# Shaping a minibinder against the octanoyltransferase LipM

The target is LipM from Lysinibacillus sphaericus, an octanoyltransferase involved in attaching the lipoyl cofactor to proteins. The site combines an exposed strand, loops bearing aromatic and charged side chains, and parts of nearby helices.

Target sequence: MTTWYFLNSGKCSPSFNMALDEALLDWHSEGLIPPVIRFYEWEPATLSIGYFQQAKKDINLDAVREQGLGFVRRPTGGRAVLHEHELTYSVIVTESYPDMPESVTEAYRVLSEGILQGFHNLGMDAYFSVPDTEEKRADLKSPKSAVCFDAPSWYELVVEGKKIAGSAQTRQKGVILQHGAILLDLDQEKLLSVFNFSSEEAKDRMRRKLPEKAVAINSLVDEPVTVEQCVTAFRDGFAKSLQIELKPFTLSEEQLEYVRALEEKKYACDEWNFKK

The 64-residue starting binder: MKVKIEEIGGFLIIEKENANKQGYKNKILIMFDKDDTDLTMDDVKELFDLTDDELQYVKDFLKD

Structure prediction before any mutation:
Amino acid sequence: MTTWYFLNSGKCSPSFNMALDEALLDWHSEGLIPPVIRFYEWEPATLSIGYFQQAKKDINLDAVREQGLGFVRRPTGGRAVLHEHELTYSVIVTESYPDMPESVTEAYRVLSEGILQGFHNLGMDAYFSVPDTEEKRADLKSPKSAVCFDAPSWYELVVEGKKIAGSAQTRQKGVILQHGAILLDLDQEKLLSVFNFSSEEAKDRMRRKLPEKAVAINSLVDEPVTVEQCVTAFRDGFAKSLQIELKPFTLSEEQLEYVRALEEKKYACDEWNFKK
Amino acid sequence: MKVKIEEIGGFLIIEKENANKQGYKNKILIMFDKDDTDLTMDDVKELFDLTDDELQYVKDFLKD
Repeated sequence: MTTWYFLNSGKCSPSFNMALDEALLDWHSEGLIPPVIRFYEWEPATLSIGYFQQAKKDINLDAVREQGLGFVRRPTGGRAVLHEHELTYSVIVTESYPDMPESVTEAYRVLSEGILQGFHNLGMDAYFSVPDTEEKRADLKSPKSAVCFDAPSWYELVVEGKKIAGSAQTRQKGVILQHGAILLDLDQEKLLSVFNFSSEEAKDRMRRKLPEKAVAINSLVDEPVTVEQCVTAFRDGFAKSLQIELKPFTLSEEQLEYVRALEEKKYACDEWNFKK
Repeated sequence: MKVKIEEIGGFLIIEKENANKQGYKNKILIMFDKDDTDLTMDDVKELFDLTDDELQYVKDFLKD
């Protein structure tokens, strides 16, 4: 039974959260730590955007500022995610880990299995979405949008045909970083308010489509699920799916200094966050 | 050619070995939803440190 680190870093700033994911990747690539499962939240509530997203084009930055939301660019691709009442996870593991599939999409599925199992642990009938034909995939797509939850791909996690979790992956220095958001609640109007739309009609169209495309945990259960319950369910899900032992891990003072240096150099900087 | 590009399952996967940008050692791979971003060829060239020939290969694959 292989031992991975388990890190629940709690609520952290947007820049710290991204710096820590990168630091874990750096340390794992240097052989200094084993693979890591990390859970975290955001304080303040934060809009994260993908590496390639155009911040000034797609994002209503005035609304982000007016609502006191944090803002950060991720080192992974994908679309913007509003992190409010949710649990964020990250997995840091070498791409040469025993039995890791060579196929990138299969590795993505393997690393998402812990999240699937976590939903099952919460009593939810989650499954991986794999459209059978191009016709079915086209029917499930919505118009291109900056919103993370409006377009399904292979191995997206769904409940009742609606996306319930979103993930992104990158690989650097031979190490996989996969992270994603598990929504407990979704404030649809707040989500819509932080994006630019070409018209009010386009915004109204998205408002009507979101309930058909995405769902959060607490809209599917009779009694609200807490973040603490999610941590337990998804931690156990990863332990079971990966057949690993999880050892609690906390950062040393030296490790914290490394993260804060990376935060100040990169993830807290306009040069990174607003490079486009 | 040292750059690889693949479209599968609604994802676009780009990989180049020996890219040496921003502290990367000998390869970069990034996976993203092909429909979700305003991906530009300038961004791809910069991130993966593509030659002009490699960039043209990616452009031909994407066939916009």

Nothing here was measured experimentally: all structures and binding effects are computational predictions.

At the start, the binder's fifth strand pairs with the target strand, joining the backbones of binder Leu29 and Met31 to target Arg171 and Gln169. Each round makes one or more swaps in the current lead, meaning the best binder so far, and is judged against it.

## The binder's sheet and first helix

Round 1 combines Phe11Leu, Asp43Gln and Leu47Ala, and predicted affinity is much lower. In the current lead, Phe11 on the second strand rests against target Tyr108 and Ser153. On the first helix, Asp43 touches target Phe52 and forms a salt bridge with Lys276, while Leu47 covers target Tyr51 and Phe52. The variant cannot be placed reliably. Shrinking two hydrophobic side chains and removing a charge could each contribute.

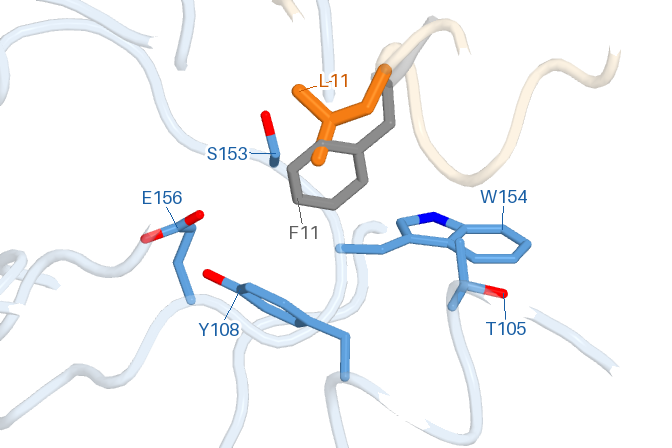
Phe11Leu is overlaid on the earlier pose near target Tyr108 and Ser153, with the old side chain gray, the new one orange and target residues blue. Each close-up shows one of several predicted models, with close polar atoms joined by dashes; only those that persist from model to model count as bonds in the text.

Round 2 makes Asp43Leu alone, which is predicted to be very damaging. Leucine cannot replace the salt bridge to target Lys276, and no dependable binding mode emerges. The starting design appears to rely on that charge pair.

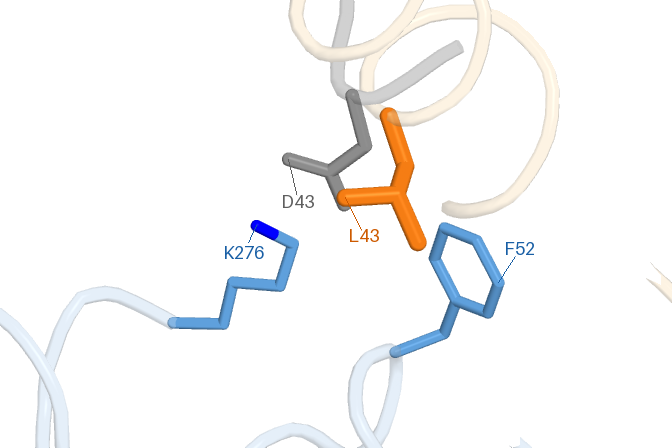
Asp43Leu is shown beside target Phe52 and Lys276.

With Lys25Leu in round 3, the modelled interaction gets weaker. Binder Lys25, on the fourth strand, only grazes target Lys173, and the variant's placement is uncertain. So faint a contact does not explain the loss.

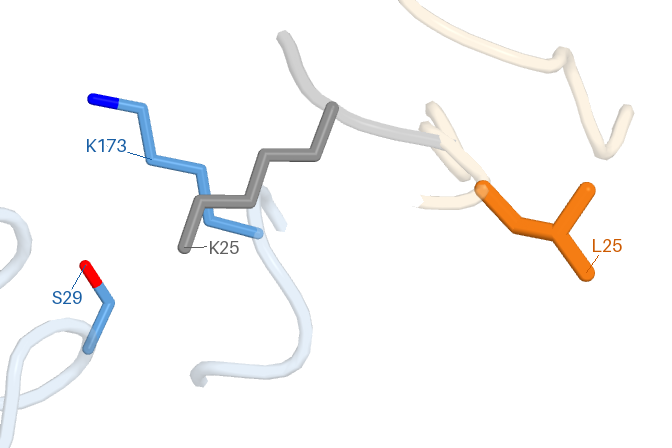
Lys25Leu is overlaid on the earlier pose near target Ser29 and Lys173.

Round 4 brings Gly10Ser, Phe11Val and Ile30Ala, and predicted affinity decreases sharply. Binder Gly10 is a loop residue that just brushes target Ser153, whereas Phe11 lies against target Tyr108 and Ile30, on the pairing strand, against target Phe52. No convincing complex remains. Lost hydrophobic bulk at two separate patches is a plausible cause, though serine may also restrict the loop.

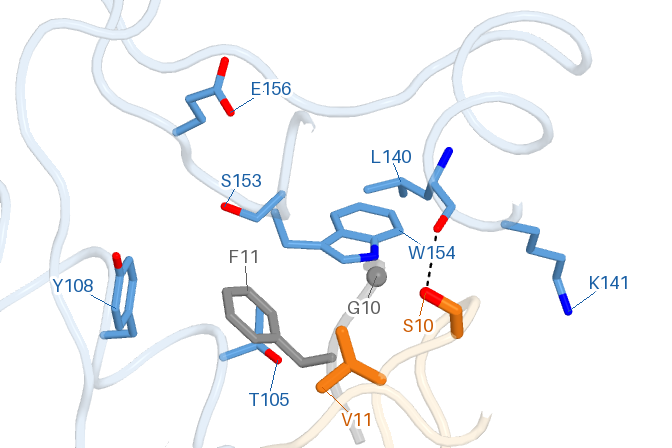
Phe11Val and Gly10Ser appear with target Tyr108, Ser153 and Trp154.

The round 5 variant, Gly9Ser with Lys27Met, is predicted to bind far more weakly. Both positions are in binder loops: Gly9 makes a backbone hydrogen bond with target Trp154, and Lys27 a salt bridge with target Glu95. Methionine removes the charge and serine may alter the turn, but without a trustworthy model of the complex, neither can be singled out. The starting design remains the current lead.

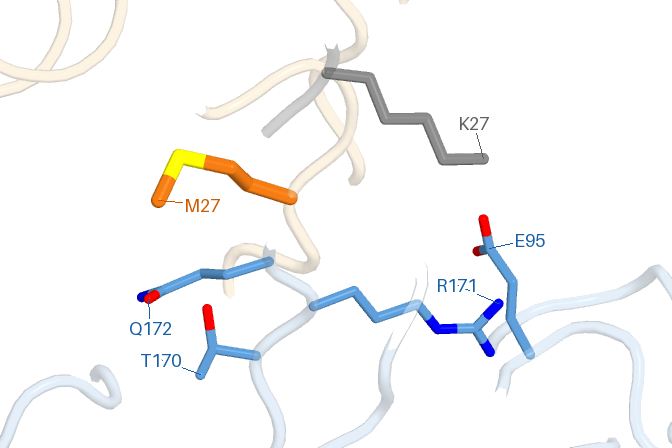
Lys27Met is overlaid on the earlier pose near target Glu95 and Arg171.

## Around target Phe52 and Lys276

Round 6 makes Thr40Asp, which is predicted to be advantageous. Threonine in this binder loop has no persistent partner, while aspartate lies against target Lys276 and forms a salt bridge. An added negative charge probably suits the target's lysine-bearing tail. Asp40 is carried forward.

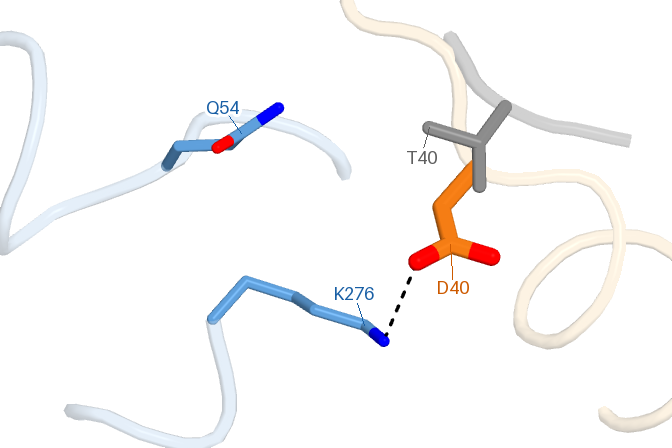
Thr40Asp is shown with target Gln54 and Lys276.

Round 7 pairs Ile30Phe with Asp43Leu, and the modelled interaction gets much stronger. Where binder Ile30 meets only target Phe52, the phenyl ring also reaches Tyr51, Pro75, Thr76, Gly77 and Thr170. Binder Leu43 gives up the aspartate's salt bridge and lies against target Tyr51, Phe52, Lys275 and Lys276. The binder shifts, bringing its Phe32 onto target Gly78. Its Asp40 loses the salt bridge too, but gains a backbone hydrogen bond with target Phe52 and a contact with Gln54.

Both swaps are kept. Asp43Leu is the same swap as in round 2, now accompanied by Phe30 and Asp40, so its surroundings seem to matter. A reasonable inference is that the larger ring fills a hollow and the shifted binder buries enough hydrophobic surface to do without those charge pairs.

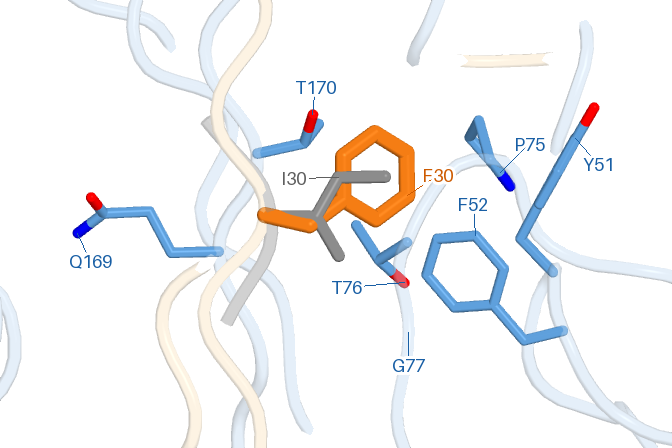
Ile30Phe sits among target Tyr51, Phe52, Pro75, Thr76, Gly77 and Thr170.

In round 8, Asn26Gly, Leu47Ala and Asp64Gln go in together, and predicted affinity increases. Gly26 gives up the fourth-strand asparagine's contact with target Lys173, the smaller Ala47 still touches target Tyr51 and Phe52, and binder position 64 has no lasting contact either way. Binder Glu46 gains a hydrogen bond to target Tyr51, while Phe30 and Met31 lose some packing. Alanine may let the helix settle differently, but the contacts do not show which swap helps. All three join the current lead.

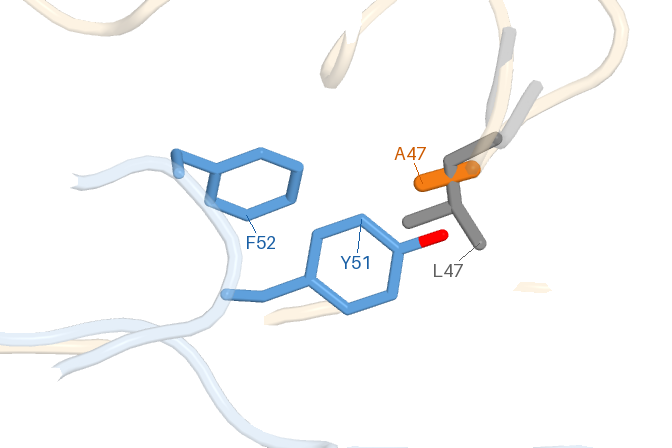
Leu47Ala is shown against target Tyr51 and Phe52.

## The turn beside target Trp154

Round 9 tries Ile8Thr, Gly9Phe and Glu15Ser, and predicted affinity is lower. Binder position 8, on the first strand, trades target Trp154 for Thr105. Phe9 leans on target Trp154 but lacks glycine's backbone hydrogen bond to it, and position 15 on the second strand stays out of contact. Farther off, binder Phe32 and Asp35 lose their packing on target Gly78 and Arg79, so the disturbance may spread beyond the turn.

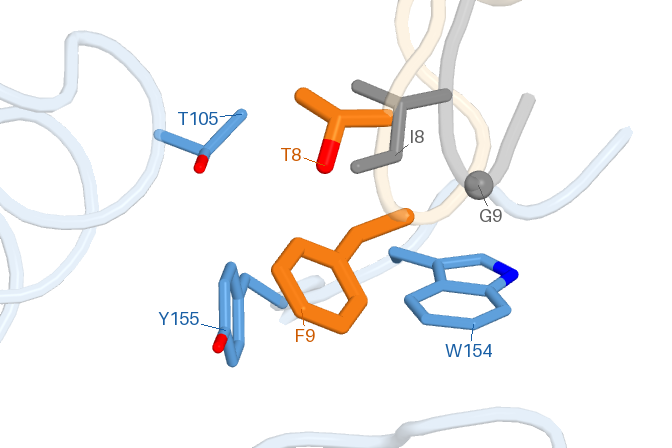
Gly9Phe and Ile8Thr appear near target Thr105, Trp154 and Tyr155, with the old binder overlaid on the new pose.

Round 10 uses Ile8Thr, Gly9Leu and Glu15Ser, a set predicted to be tolerated with no real gain. Thr8 only skims target Thr105. Leu9 also lacks the hydrogen bond, but nestles among target Thr105, Trp154 and Tyr155. Only position 9 differs from round 9, which suggests that flexible leucine fits here better than a rigid ring. The current lead keeps Ile8, Gly9 and Glu15.

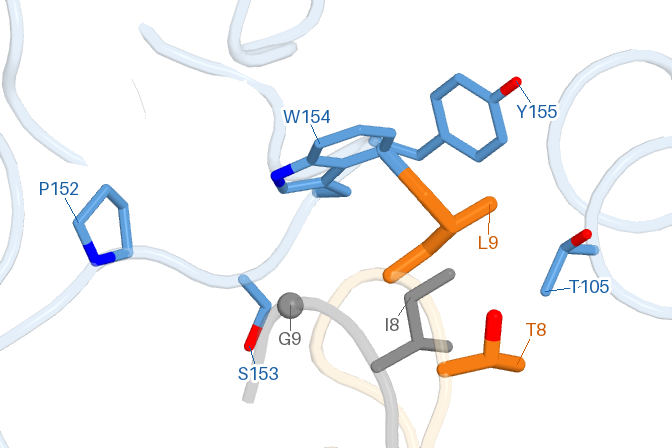
Gly9Leu and Ile8Thr are shown with target Thr105, Trp154 and Tyr155.

## The rim near target Tyr51 and Arg79

With Lys21Phe and Thr37Phe in round 11, the design is predicted to bind more tightly. On the binder's third strand, Lys21 hardly reaches target Tyr51, whereas Phe21 rests against it. Binder loop position 37 leaves target Asp58 for Gln53, Gly78 and Arg79. Binder Gln22 also gains a hydrogen bond to target Lys266, and Tyr24 and Ile28 meet target Gln172. Phenyl rings pack well against both tyrosine and arginine, so either swap could be responsible. Both are carried forward.

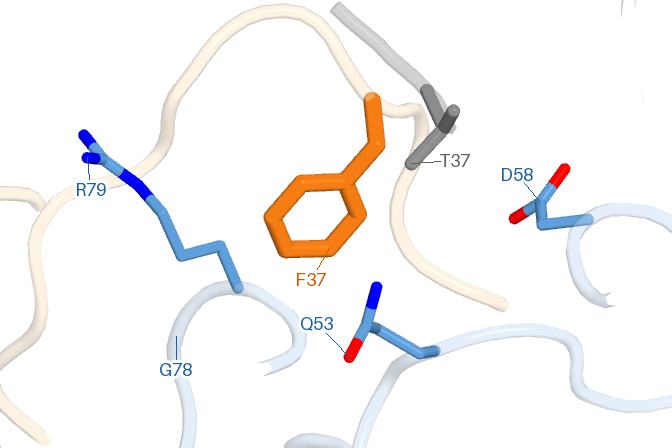
Thr37Phe is shown with target Gln53, Asp58, Gly78 and Arg79.

Round 12 applies Ile8Thr, Phe37Thr and Asp40Ser, leaving predicted affinity about the same. Thr8 still touches target Trp154, Thr37 returns to target Asp58, and binder Asp35 loses its salt bridges to target Arg79 and Lys213. Ser40 preserves the backbone bond with target Phe52 and the packing on Gln54 and Lys276. Unless the effects cancel, neither the charge at 40 nor the ring at 37 seems essential by now. The current lead is unchanged.

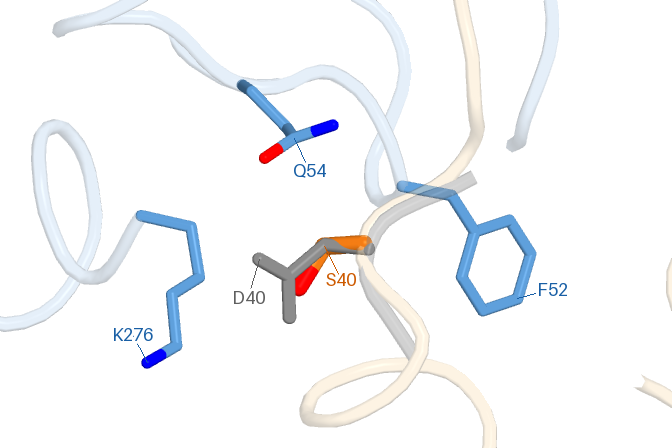
Asp40Ser appears beside target Phe52, Gln54 and Lys276.

## The paired strand and its flanking patches

Round 13 combines Glu7Leu and Met31Ile, and the modelled interaction gets weaker. Leu7, on the first strand, finds target Pro143 where glutamate has no regular partner. Ile31 keeps the backbone pairing with target Gln169 and the contact with Val104, but loses methionine's reach to Thr105 and Tyr108. Its neighbours suffer too: Phe30 leaves target Tyr51, and Phe32 leaves target Gly77 and Gly78. The shorter, branched side chain is the likelier cause, though it is not tested alone. Neither swap is kept.

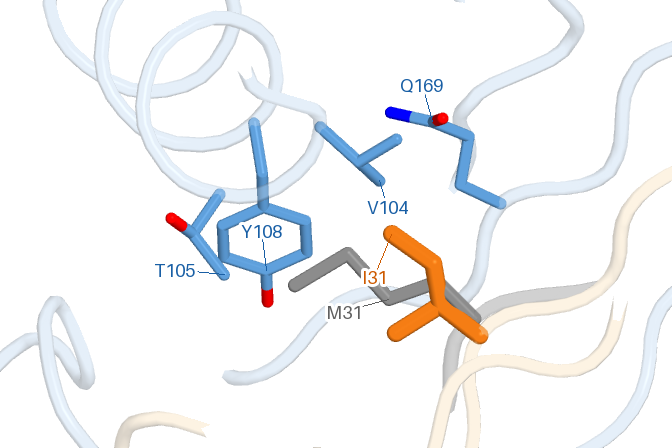
Met31Ile is shown with target Val104, Thr105, Tyr108 and Gln169.

Phe37Ile and Phe61Glu, in round 14, are predicted to be tolerated, with essentially no change. Ile37 lets go of target Gln53 but holds Gly78 and Arg79, so an aliphatic side chain seems adequate there. Position 61, on the binder's second helix, makes no sustained contact before or after. The current lead stays.

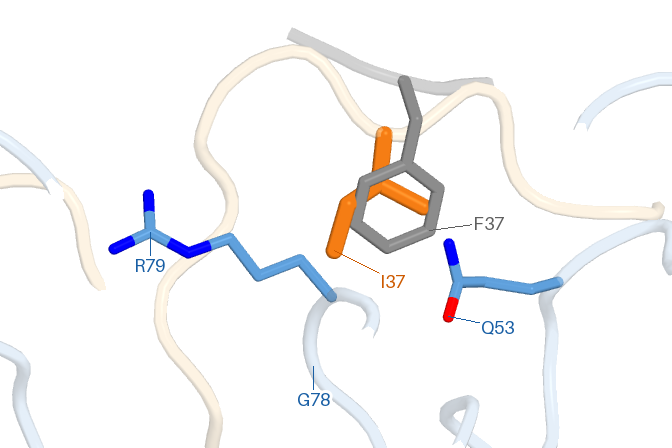
Phe37Ile is shown near target Gln53, Gly78 and Arg79.

Round 15 makes Tyr24Phe, Asp40Leu and Leu43Ala, and predicted affinity decreases greatly. Without its hydroxyl, binder position 24 on the fourth strand loses a hydrogen bond to the backbone of target Lys173. Leu40 touches target Phe52 but no longer bonds to its backbone. Ala43 retains only target Lys276, giving up Tyr51, Phe52 and Lys275, and the binder shifts. Lost hydrogen bonds and thinner packing probably both contribute, and the variant is set aside.

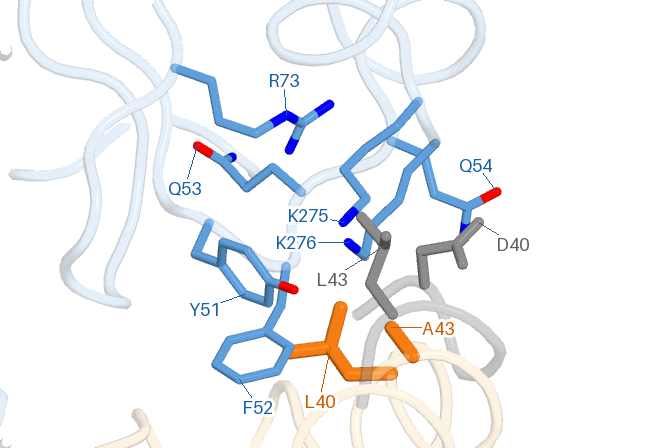
Leu43Ala and Asp40Leu appear with target Tyr51, Phe52, Gln54, Lys275 and Lys276.

## The whole interface

The best design overall comes from round 11, with predicted affinity far higher than at the start. It carries Lys21Phe, Asn26Gly, Ile30Phe, Thr37Phe, Thr40Asp, Asp43Leu, Leu47Ala and Asp64Gln.

Final sequence: MKVKIEEIGGFLIIEKENANFQGYKGKILFMFDKDDFDLDMDLVKEAFDLTDDELQYVKDFLKQ

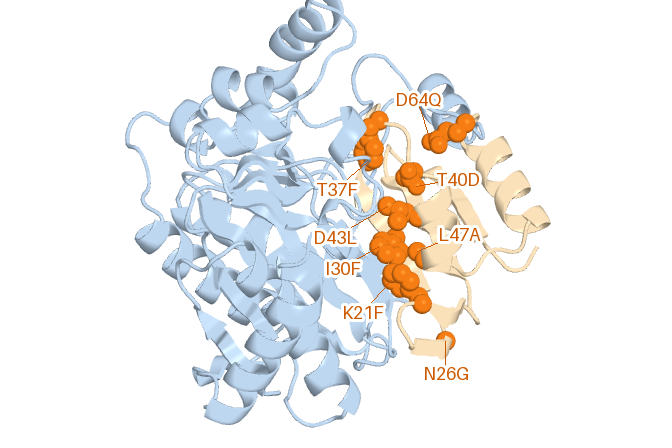
The final complex has the target in pale blue and the binder in pale orange, with side chains that differ from the start as orange spheres.

The predictions favor a binder that pairs its backbone with target Gln169 and Arg171 and surrounds target Tyr51 and Phe52 with hydrophobic side chains. That means an aromatic ring at binder position 30 together with leucine at 43, supported by Phe21 and Phe32. In that setting, alanine is enough at 47. Long, unbranched Met31 appears to suit the target helix bearing Val104, Thr105 and Tyr108, with binder Phe11 alongside.

Around this core, the favored designs keep hydrogen bonds from binder Tyr24 and the backbone at 40, along with complementary charges: binder Lys27 facing target Glu95, and acidic residues facing target Arg79, Lys275 and Lys276. Binder positions 8 and 37 look more forgiving.

The predictions argue against phenylalanine at binder position 9, and against removing the charge at 43 without the surrounding changes that accompany Leu43. On the less certain evidence of combined swaps, they also discourage smaller side chains at 11, 30 and 43, branching at 31, and losing the polar contacts at 24, 27 and 40.